# Review of a minibinder against a Micrarchaeota DUF192 protein

The starting design was a 93-residue minibinder with four helices, set against a DUF192 domain-containing protein from a Micrarchaeota archaeon.

Target sequence: MIVENKRNGKKVTCEKACTPLSQIRGLMFRREVIPILFDFFRDDIHPIHSFFVPSAFYAIYISSSGEVVDKFRVVPSELHRQNSGPARYLLEIDEKRAAWFKKGDRVVLDARMENT

Starting binder sequence: SEDELYDAFGDVFDEAEGLDDEEAFEAVQEAFQEVASAPGGRPSPAVVRRFEAALKRVLRSMRPYLSPEGRAALEIMLEKVDEPFEEVIRKLQ

Backbone model:
């Protein structure tokens, strides 16, 4: 599953989180921050937490039209954080690759993910 | 070691990939919605404890899917869940 930024051509291969268990887990109990793409199936406010996530990561929220609507750093053991504007997707990613994305960027999600 | 423990935790989630306990999943979503919607961004200790309980319920639901090694790791995970939540509750004061 690939997220491509149209502004700079950067591509990120992601694990897909579209089931309840995968979304509950996220980065929980993972030693390294791996790219995970969440699909919430509708534009909305989607709060997240970082319990049992040992490393800081970046939350990049993407609308159903492929626009990056929010980007912020999450540290371990935050009770909750959330997007400020509606988004369907969330990319949880490491700091180095998070630098490839800015609010307002357009992204394309590879068709290997099935939308439901 | 800590690294080996996290590897074992990852294996627990892999073994339980087929888990389909809709009620347990809904309990987590509902409990976390209470956390996220709390007035002033400060949920009560009771709300945080309900979220912790809901997470533990999902973890326990994984048990039938696990190997003996996975079940041992799950017990350690359940023990480790309490500490971060008690720390957060203390900070909420």
């Amino acid at each position: 599953m690939i997220v491509e930024n149209k502004r700079n051509g950067k591509k990120v291969t992601c694990e897909k989180a579209c089931t309840p268990l995968s979304q509950i887990r996220g980065l929980m109990f993972r030693r390294e921050v791996i790219p995970i793409l969440f699909d919430f199936f509708r534009d909305d406010i989607h709060p997240i937490h970082s319990f049992f996530v040992p490393s800081a990561f970046y939350a990049i929220y993407i609308s159903s039209s492929g626009e990056v609507v929010d980007k912020f750093r999450v540290v371990p053991s935050e009770l909750h954080r959330q997007n400020s504007g509606p988004a369907r997707y969330l990319l949880e990613i490491d700091e180095k690759r998070a630098a490839w994305f800015k609010k307002g960027d357009r992204v394309v999600l590879d068709a290997r993910m099935e939308n439901t | 070691s800590e690294d080996e423990l996290y590897d074992a935790f990852g294996d627990v989630f892999d073994e339980a990939e087929g888990l389909d306990d809709e009620e347990a999943f809904e309990a987590v979503q509902e409990a976390f919605q209470e956390v996220a919607s709390a007035p002033g961004g400060r949920p009560s200790p009771a709300v945080v404890r309900r979220f912790e309980a809901a997470l533990k319920r999902v973890l326990r639901s994984m048990r039938p899917y696990l190997s003996p090694e996975g079940r041992a790791a799950l017990e350690i995970m359940l023990e480790k869940v309490d500490e971060p939540f008690e720390e957060v509750i203390r900070k909420l004061q």

Binder helix 1 lay along the target's Leu21, Arg25 and Phe29 to Arg31. Helix 2 reached from the target's Pro20 and Ile24 to its loops around His49 and His80, while helices 3 and 4 met its Phe51, with helix 4 also covering Phe52. All structures and outcomes here were computed, and no affinity was measured. Each mutant carried edits to the binder and was compared with the parent, the best design up to that point.

Mutant 1. Ile89Val shortened a helix 4 residue that had no lasting contact with the target. The ranking was essentially unchanged, and the parent stayed. Valine was also out of reach, and the loss of distant contacts from binder Asp3 and Asp7 to target Arg31 had no apparent cost.

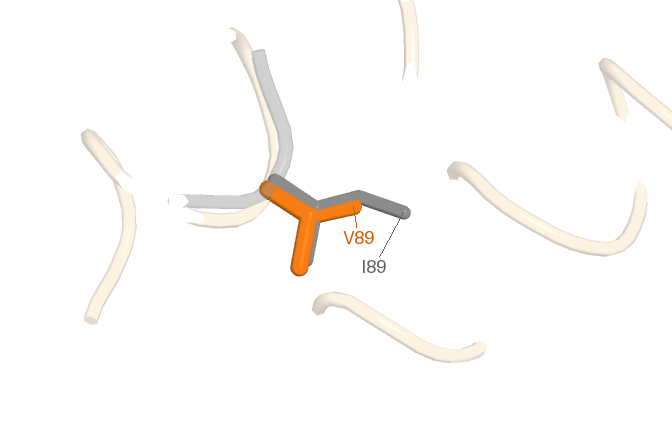
Ile89Val, with the old side chain in gray and the new in orange; target residues, blue in the close-ups, are too distant to appear here. Dashes in these pictures mark polar contacts in a single prediction; the discussion ignores those that don't recur across predictions.

Mutant 2. Leu59Phe/Pro84Lys replaced a leucine that stood clear of the target and a proline resting against target Phe51 and Phe52. The pair came out ahead in the prediction and became the parent. Binder Phe59 reached target Phe29, while Lys84 kept the proline's contacts and hydrogen-bonded to target Ser77. Either the aromatic pairing or lysine's combination of a nonpolar stem and polar tip could have helped.

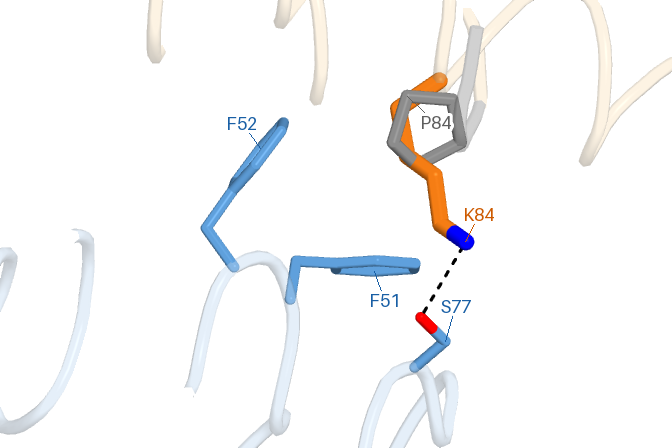
Pro84Lys beside target Phe51, Phe52 and Ser77.

Mutant 3. Phe59Trp/Val88Ala altered residues touching target Phe29 and Phe51, respectively. This was a far poorer predicted binder and was dropped. Tryptophan met target Ile24 and Met28 instead of Phe29, and alanine still reached Phe51. A displaced ring or thinner nonpolar cover might have been responsible.

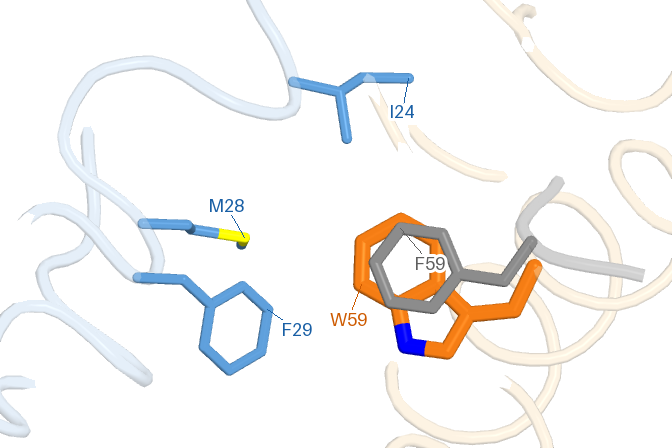
Phe59Trp with target Ile24, Met28 and Phe29.

Mutant 4. Gly10Trp added a large ring where helix 1 had only grazed target Arg25. It ranked much worse and was discarded. Trp10 made a backbone hydrogen bond with target Arg25 and touched Leu27, Arg30 and Ile34, but binder Tyr6, Phe51 and Phe59 each lost a contact. The bulk probably disturbed the surrounding fit.

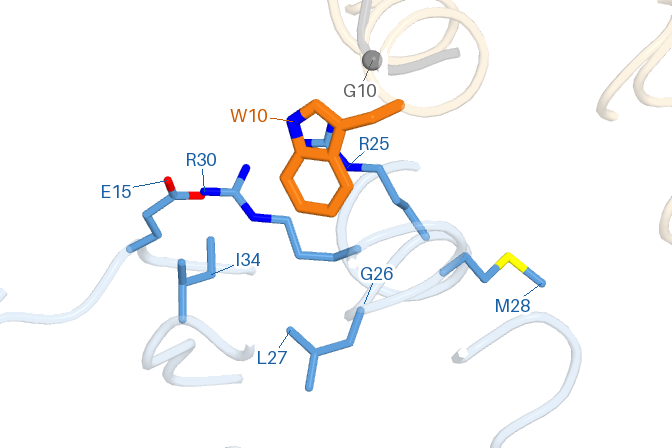
Gly10Trp among target Arg25, Leu27, Arg30 and Ile34.

Mutant 5. Phe51Trp/Gly70Ser changed a ring lying against target His49 and a glycine away from the interface. The combination was predicted to boost binding and was carried forward. Binder Trp51 spanned target His49, Phe51 and Leu79, while Ser70 made no steady contact. The broader ring was the likelier cause, though it was never tested alone.

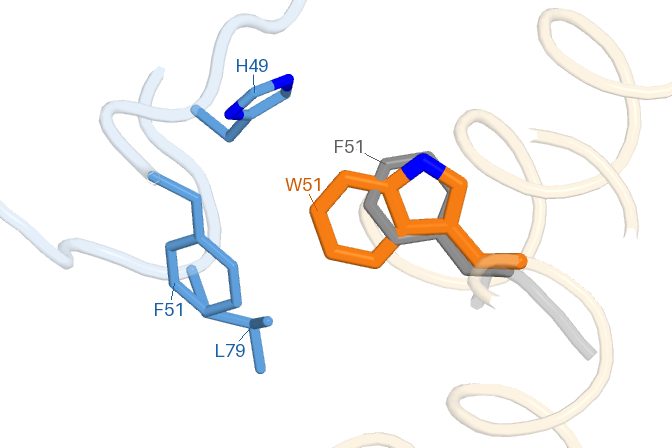
Phe51Trp against target His49, Phe51 and Leu79.

Mutant 6. Phe13His/Lys80Ala replaced a ring touching target Arg25 and Phe29 and a lysine that also leaned on Phe29. The mutant fell far behind in the prediction, leaving the parent in place. Histidine hydrogen-bonded to target Arg25 and met Leu21 and Ser22, while alanine merely brushed Phe52. Both had left target Phe29, plausibly uncovering that hydrophobic ring.

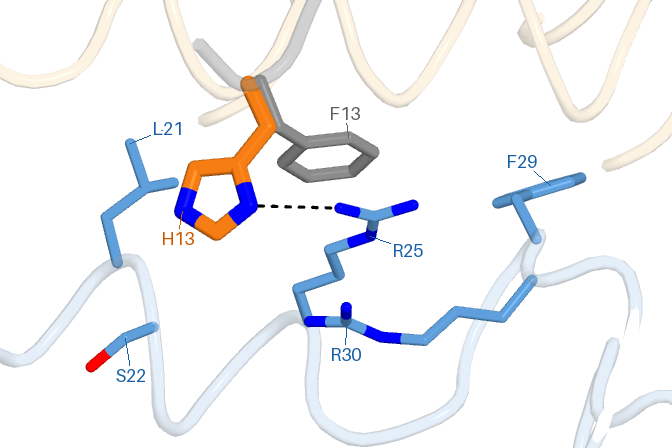
Phe13His near target Leu21, Ser22, Arg25 and Phe29.

Mutant 7. Asp3Glu/Lys84His edited an aspartate holding target Arg31 by a salt bridge and a backbone hydrogen bond, and the lysine at target Phe51, Phe52 and Ser77. It ranked worse and was not kept. Glu3 still touched Arg31 but made neither bond, while His84 retained the lysine's partners. The contacts alone could not assign the loss to either edit.

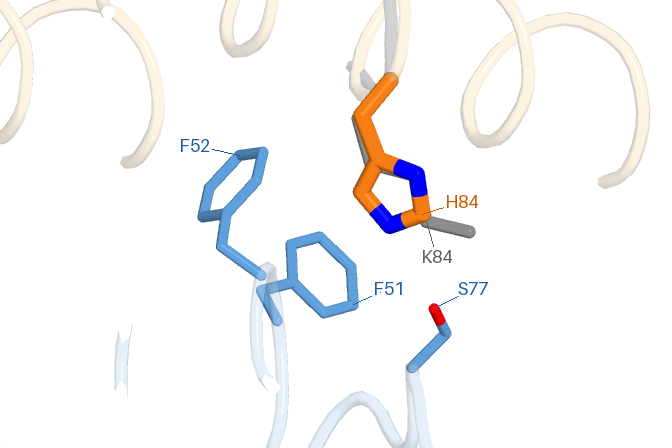
Lys84His beside target Phe51, Phe52 and Ser77.

Mutant 8. Phe13Met exchanged the ring at target Arg25 and Phe29 for a flexible chain. Predicted binding diminished, so phenylalanine stayed. Methionine reached the same residues, but binder Met62 lost target Leu21 and Lys80 lost Phe29. Together with the histidine mutant, this suggested a preference for a flat, nonpolar ring.

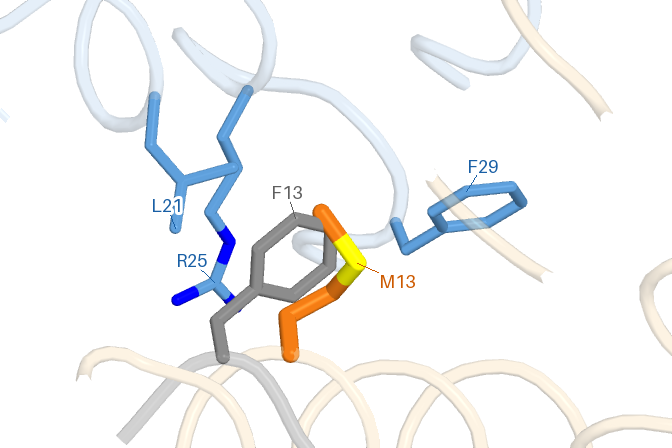
Phe13Met with target Leu21, Arg25 and Phe29.

Mutant 9. Phe85Asp put an acid in place of a ring resting on target Phe51. The result was a much poorer predicted binder and was set aside. Aspartate found no steady partner, and binder Ala36 and Gly41 lost target His80. A charge was probably ill-suited to this hydrophobic spot.

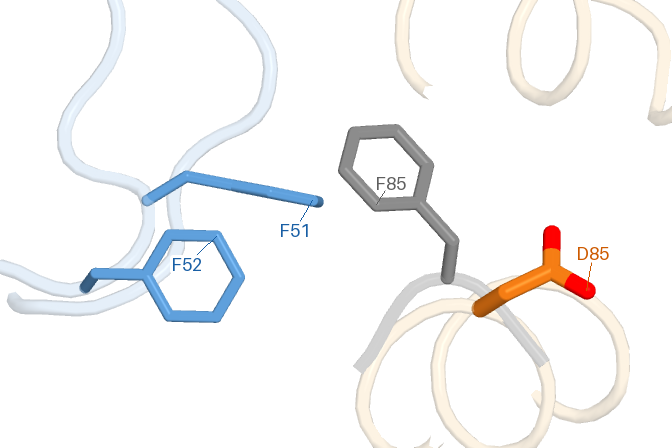
Phe85Asp near target Phe51 and Phe52.

Mutant 10. Gln33Lys/Val81Phe changed a glutamine at the fringe of target Pro47 and a valine against target Phe52. It ranked about level with the parent, which was retained. Phe81 extended to target Met28 and Phe29, but Lys33 sat near the like charge of target Arg42, and binder Asp3 lost its bonds to Arg31. Gains and losses may have cancelled.

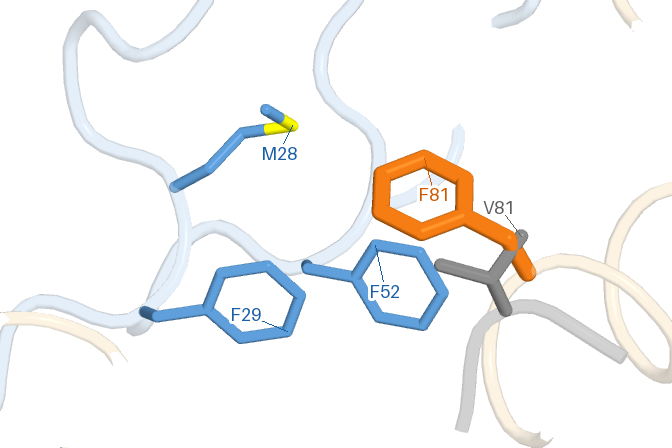
Val81Phe with target Met28, Phe29 and Phe52.

Mutant 11. Leu19Asn/Lys80Arg altered a loop residue skimming target Leu21 and the lysine against target Phe29. The prediction hardly moved, and neither edit was adopted. Asparagine remained peripheral, and arginine kept the Phe29 contact, presumably because its long stem served as lysine's had.

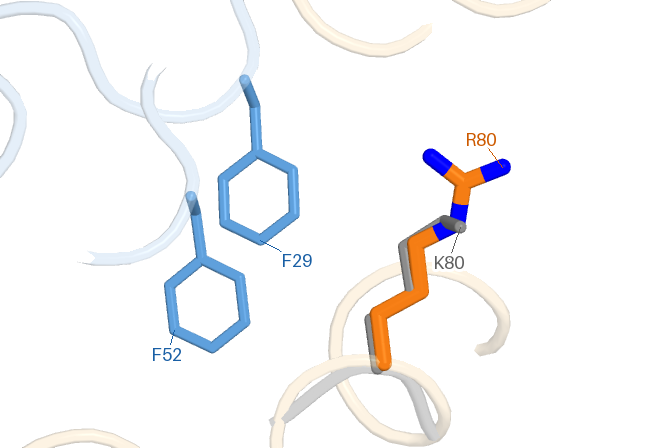
Lys80Arg near target Phe29 and Phe52.

Mutant 12. Asp7Trp replaced an acid that formed a salt bridge with target Arg31. Predicted binding held about steady, and the parent stood. Tryptophan made no lasting contact, so this salt bridge appeared dispensable.

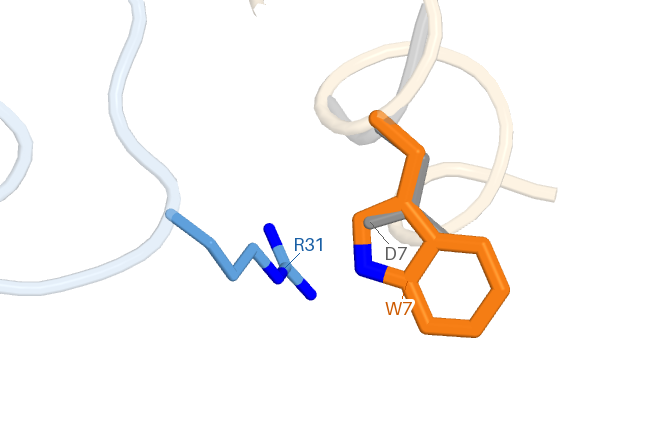
Asp7Trp near target Arg31.

Mutant 13. Ala16Asp/Phe32Ala changed an alanine just reaching target Leu21 and a ring nestled among target Pro47, Ile48, His49 and His80. The pair ranked far worse and was rejected. Ala32 lost the whole site, and Asp16 pressed a charge against target Leu21. The vacated site seemed the larger problem, although both could have hurt.

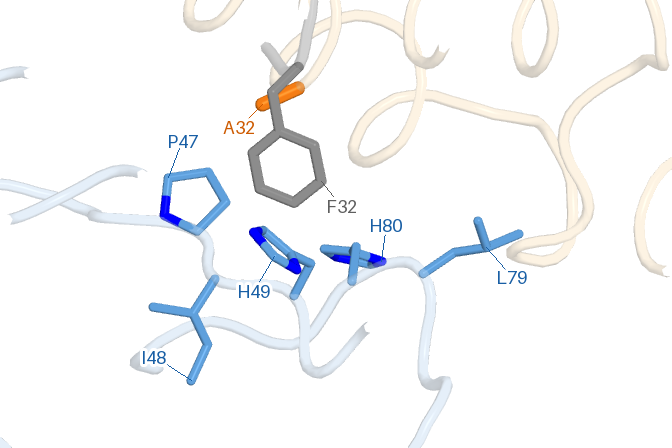
Phe32Ala with target Pro47, Ile48, His49, Leu79 and His80.

Mutant 14. Val28His replaced a helix 2 residue in contact with target Ile24. It was a better predicted binder and became the parent. Histidine kept that contact, while binder Leu19, Val58 and Phe59 gained contacts with target Leu21, Ile24 and Met28, respectively. With no new partner for histidine itself, the benefit may have come from reseating its neighbors.

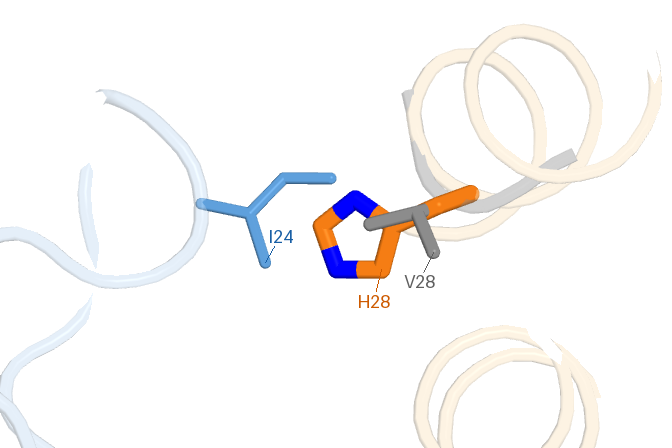
Val28His against target Ile24.

Mutant 15. Phe32Tyr added a hydroxyl to the ring among target Pro47, Ile48, His49 and His80. The mutant roughly tied with the parent and was not taken forward. Tyrosine hydrogen-bonded to the backbone of target Ile48, His49 and Leu79, but its contact with His80 disappeared, as did binder Gly41's bond there. The new bonds perhaps only repaid those losses and the cost of burying a hydroxyl.

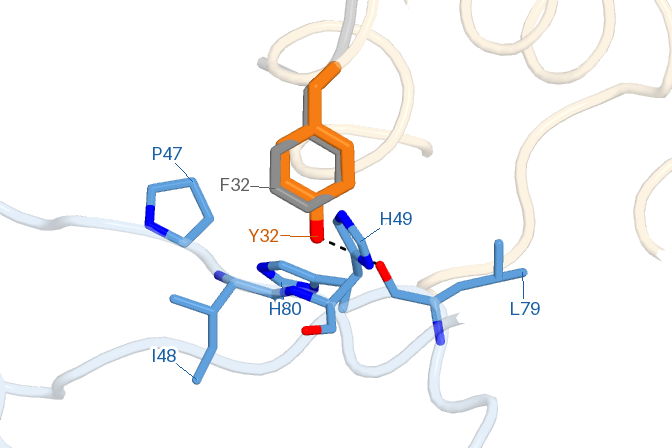
Phe32Tyr among target Pro47, Ile48, His49, Leu79 and His80.

Mutant 16. Phe32Leu/Lys80Tyr edited that same ring and the lysine on target Phe29. The edits were predicted to diminish binding sharply and were dropped. Leucine kept target Pro47 and His49 but missed Ile48 and His80, while tyrosine met Phe52 instead of Phe29. The results at binder position 32 fitted a need for an aromatic ring, though neither smaller residue was tried alone.

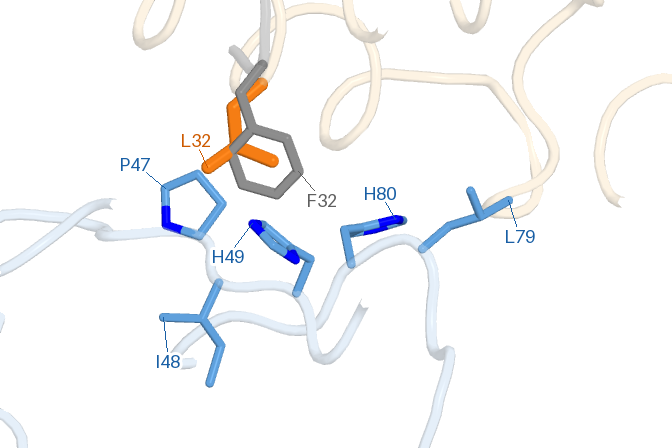
Phe32Leu with target Pro47, Ile48, His49, Leu79 and His80.

Mutant 17. Asp3Glu/Asp7Lys changed both acids paired with target Arg31. The ranking was about the same, so the parent remained. Glu3 made a salt bridge and Lys7 had no steady contact, suggesting that this edge was forgiving. Glutamate's tolerance here cast suspicion on Lys84His in mutant 7, without proving it responsible.

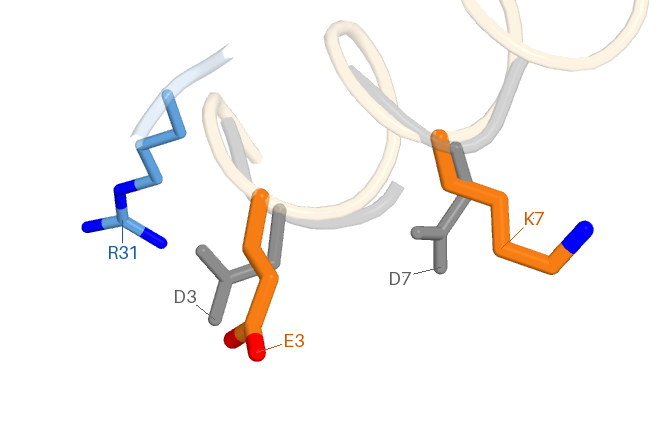
Asp3Glu/Asp7Lys near target Arg31.

The best design was mutant 14, carrying Val28His/Phe51Trp/Leu59Phe/Gly70Ser/Pro84Lys. It ranked far better than the start, with a confidently predicted interface.

Final binder sequence: SEDELYDAFGDVFDEAEGLDDEEAFEAHQEAFQEVASAPGGRPSPAVVRRWEAALKRVFRSMRPYLSPESRAALEIMLEKVDEKFEEVIRKLQ

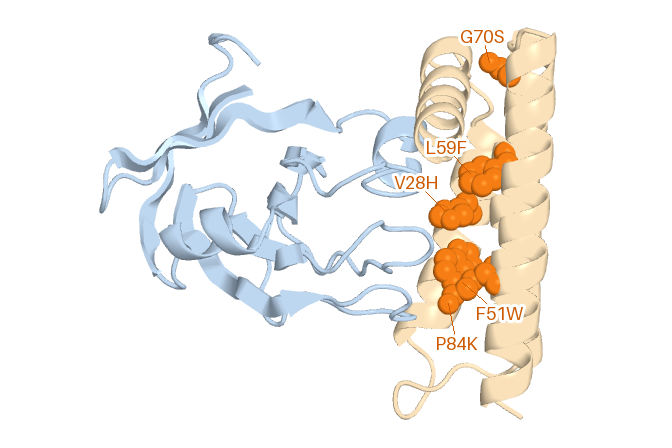
The final complex, with the target in pale blue, the binder in pale orange and side chains differing from the start as orange spheres.

Against this target, the predictions favored aromatic side chains fitted to particular sites. Binder position 32 suited phenylalanine or tyrosine at the target's Pro47 to His49 loop. Phenylalanine was preferred at binder position 13, by target Leu21 and Arg25, and at 85, against target Phe51. Histidine at binder position 28 improved on valine beside target Ile24. Binder Trp51 over target His49, Phe51 and Leu79, Phe59 at target Met28 and Phe29, and Lys84 at target Phe51, Phe52 and Ser77 were also favored, although each arrived in a paired edit. Lysine or arginine at binder position 80 kept target Phe29 covered, while the salt bridges to target Arg31 allowed more freedom.

The predictions argued against a bulky residue at binder position 10, an acid at 85 and methionine at 13. Less certainly, they disfavored small aliphatic residues at 32 and tryptophan at 59. Added contacts or hydrogen bonds did not reliably improve predicted binding when existing ones were lost in exchange.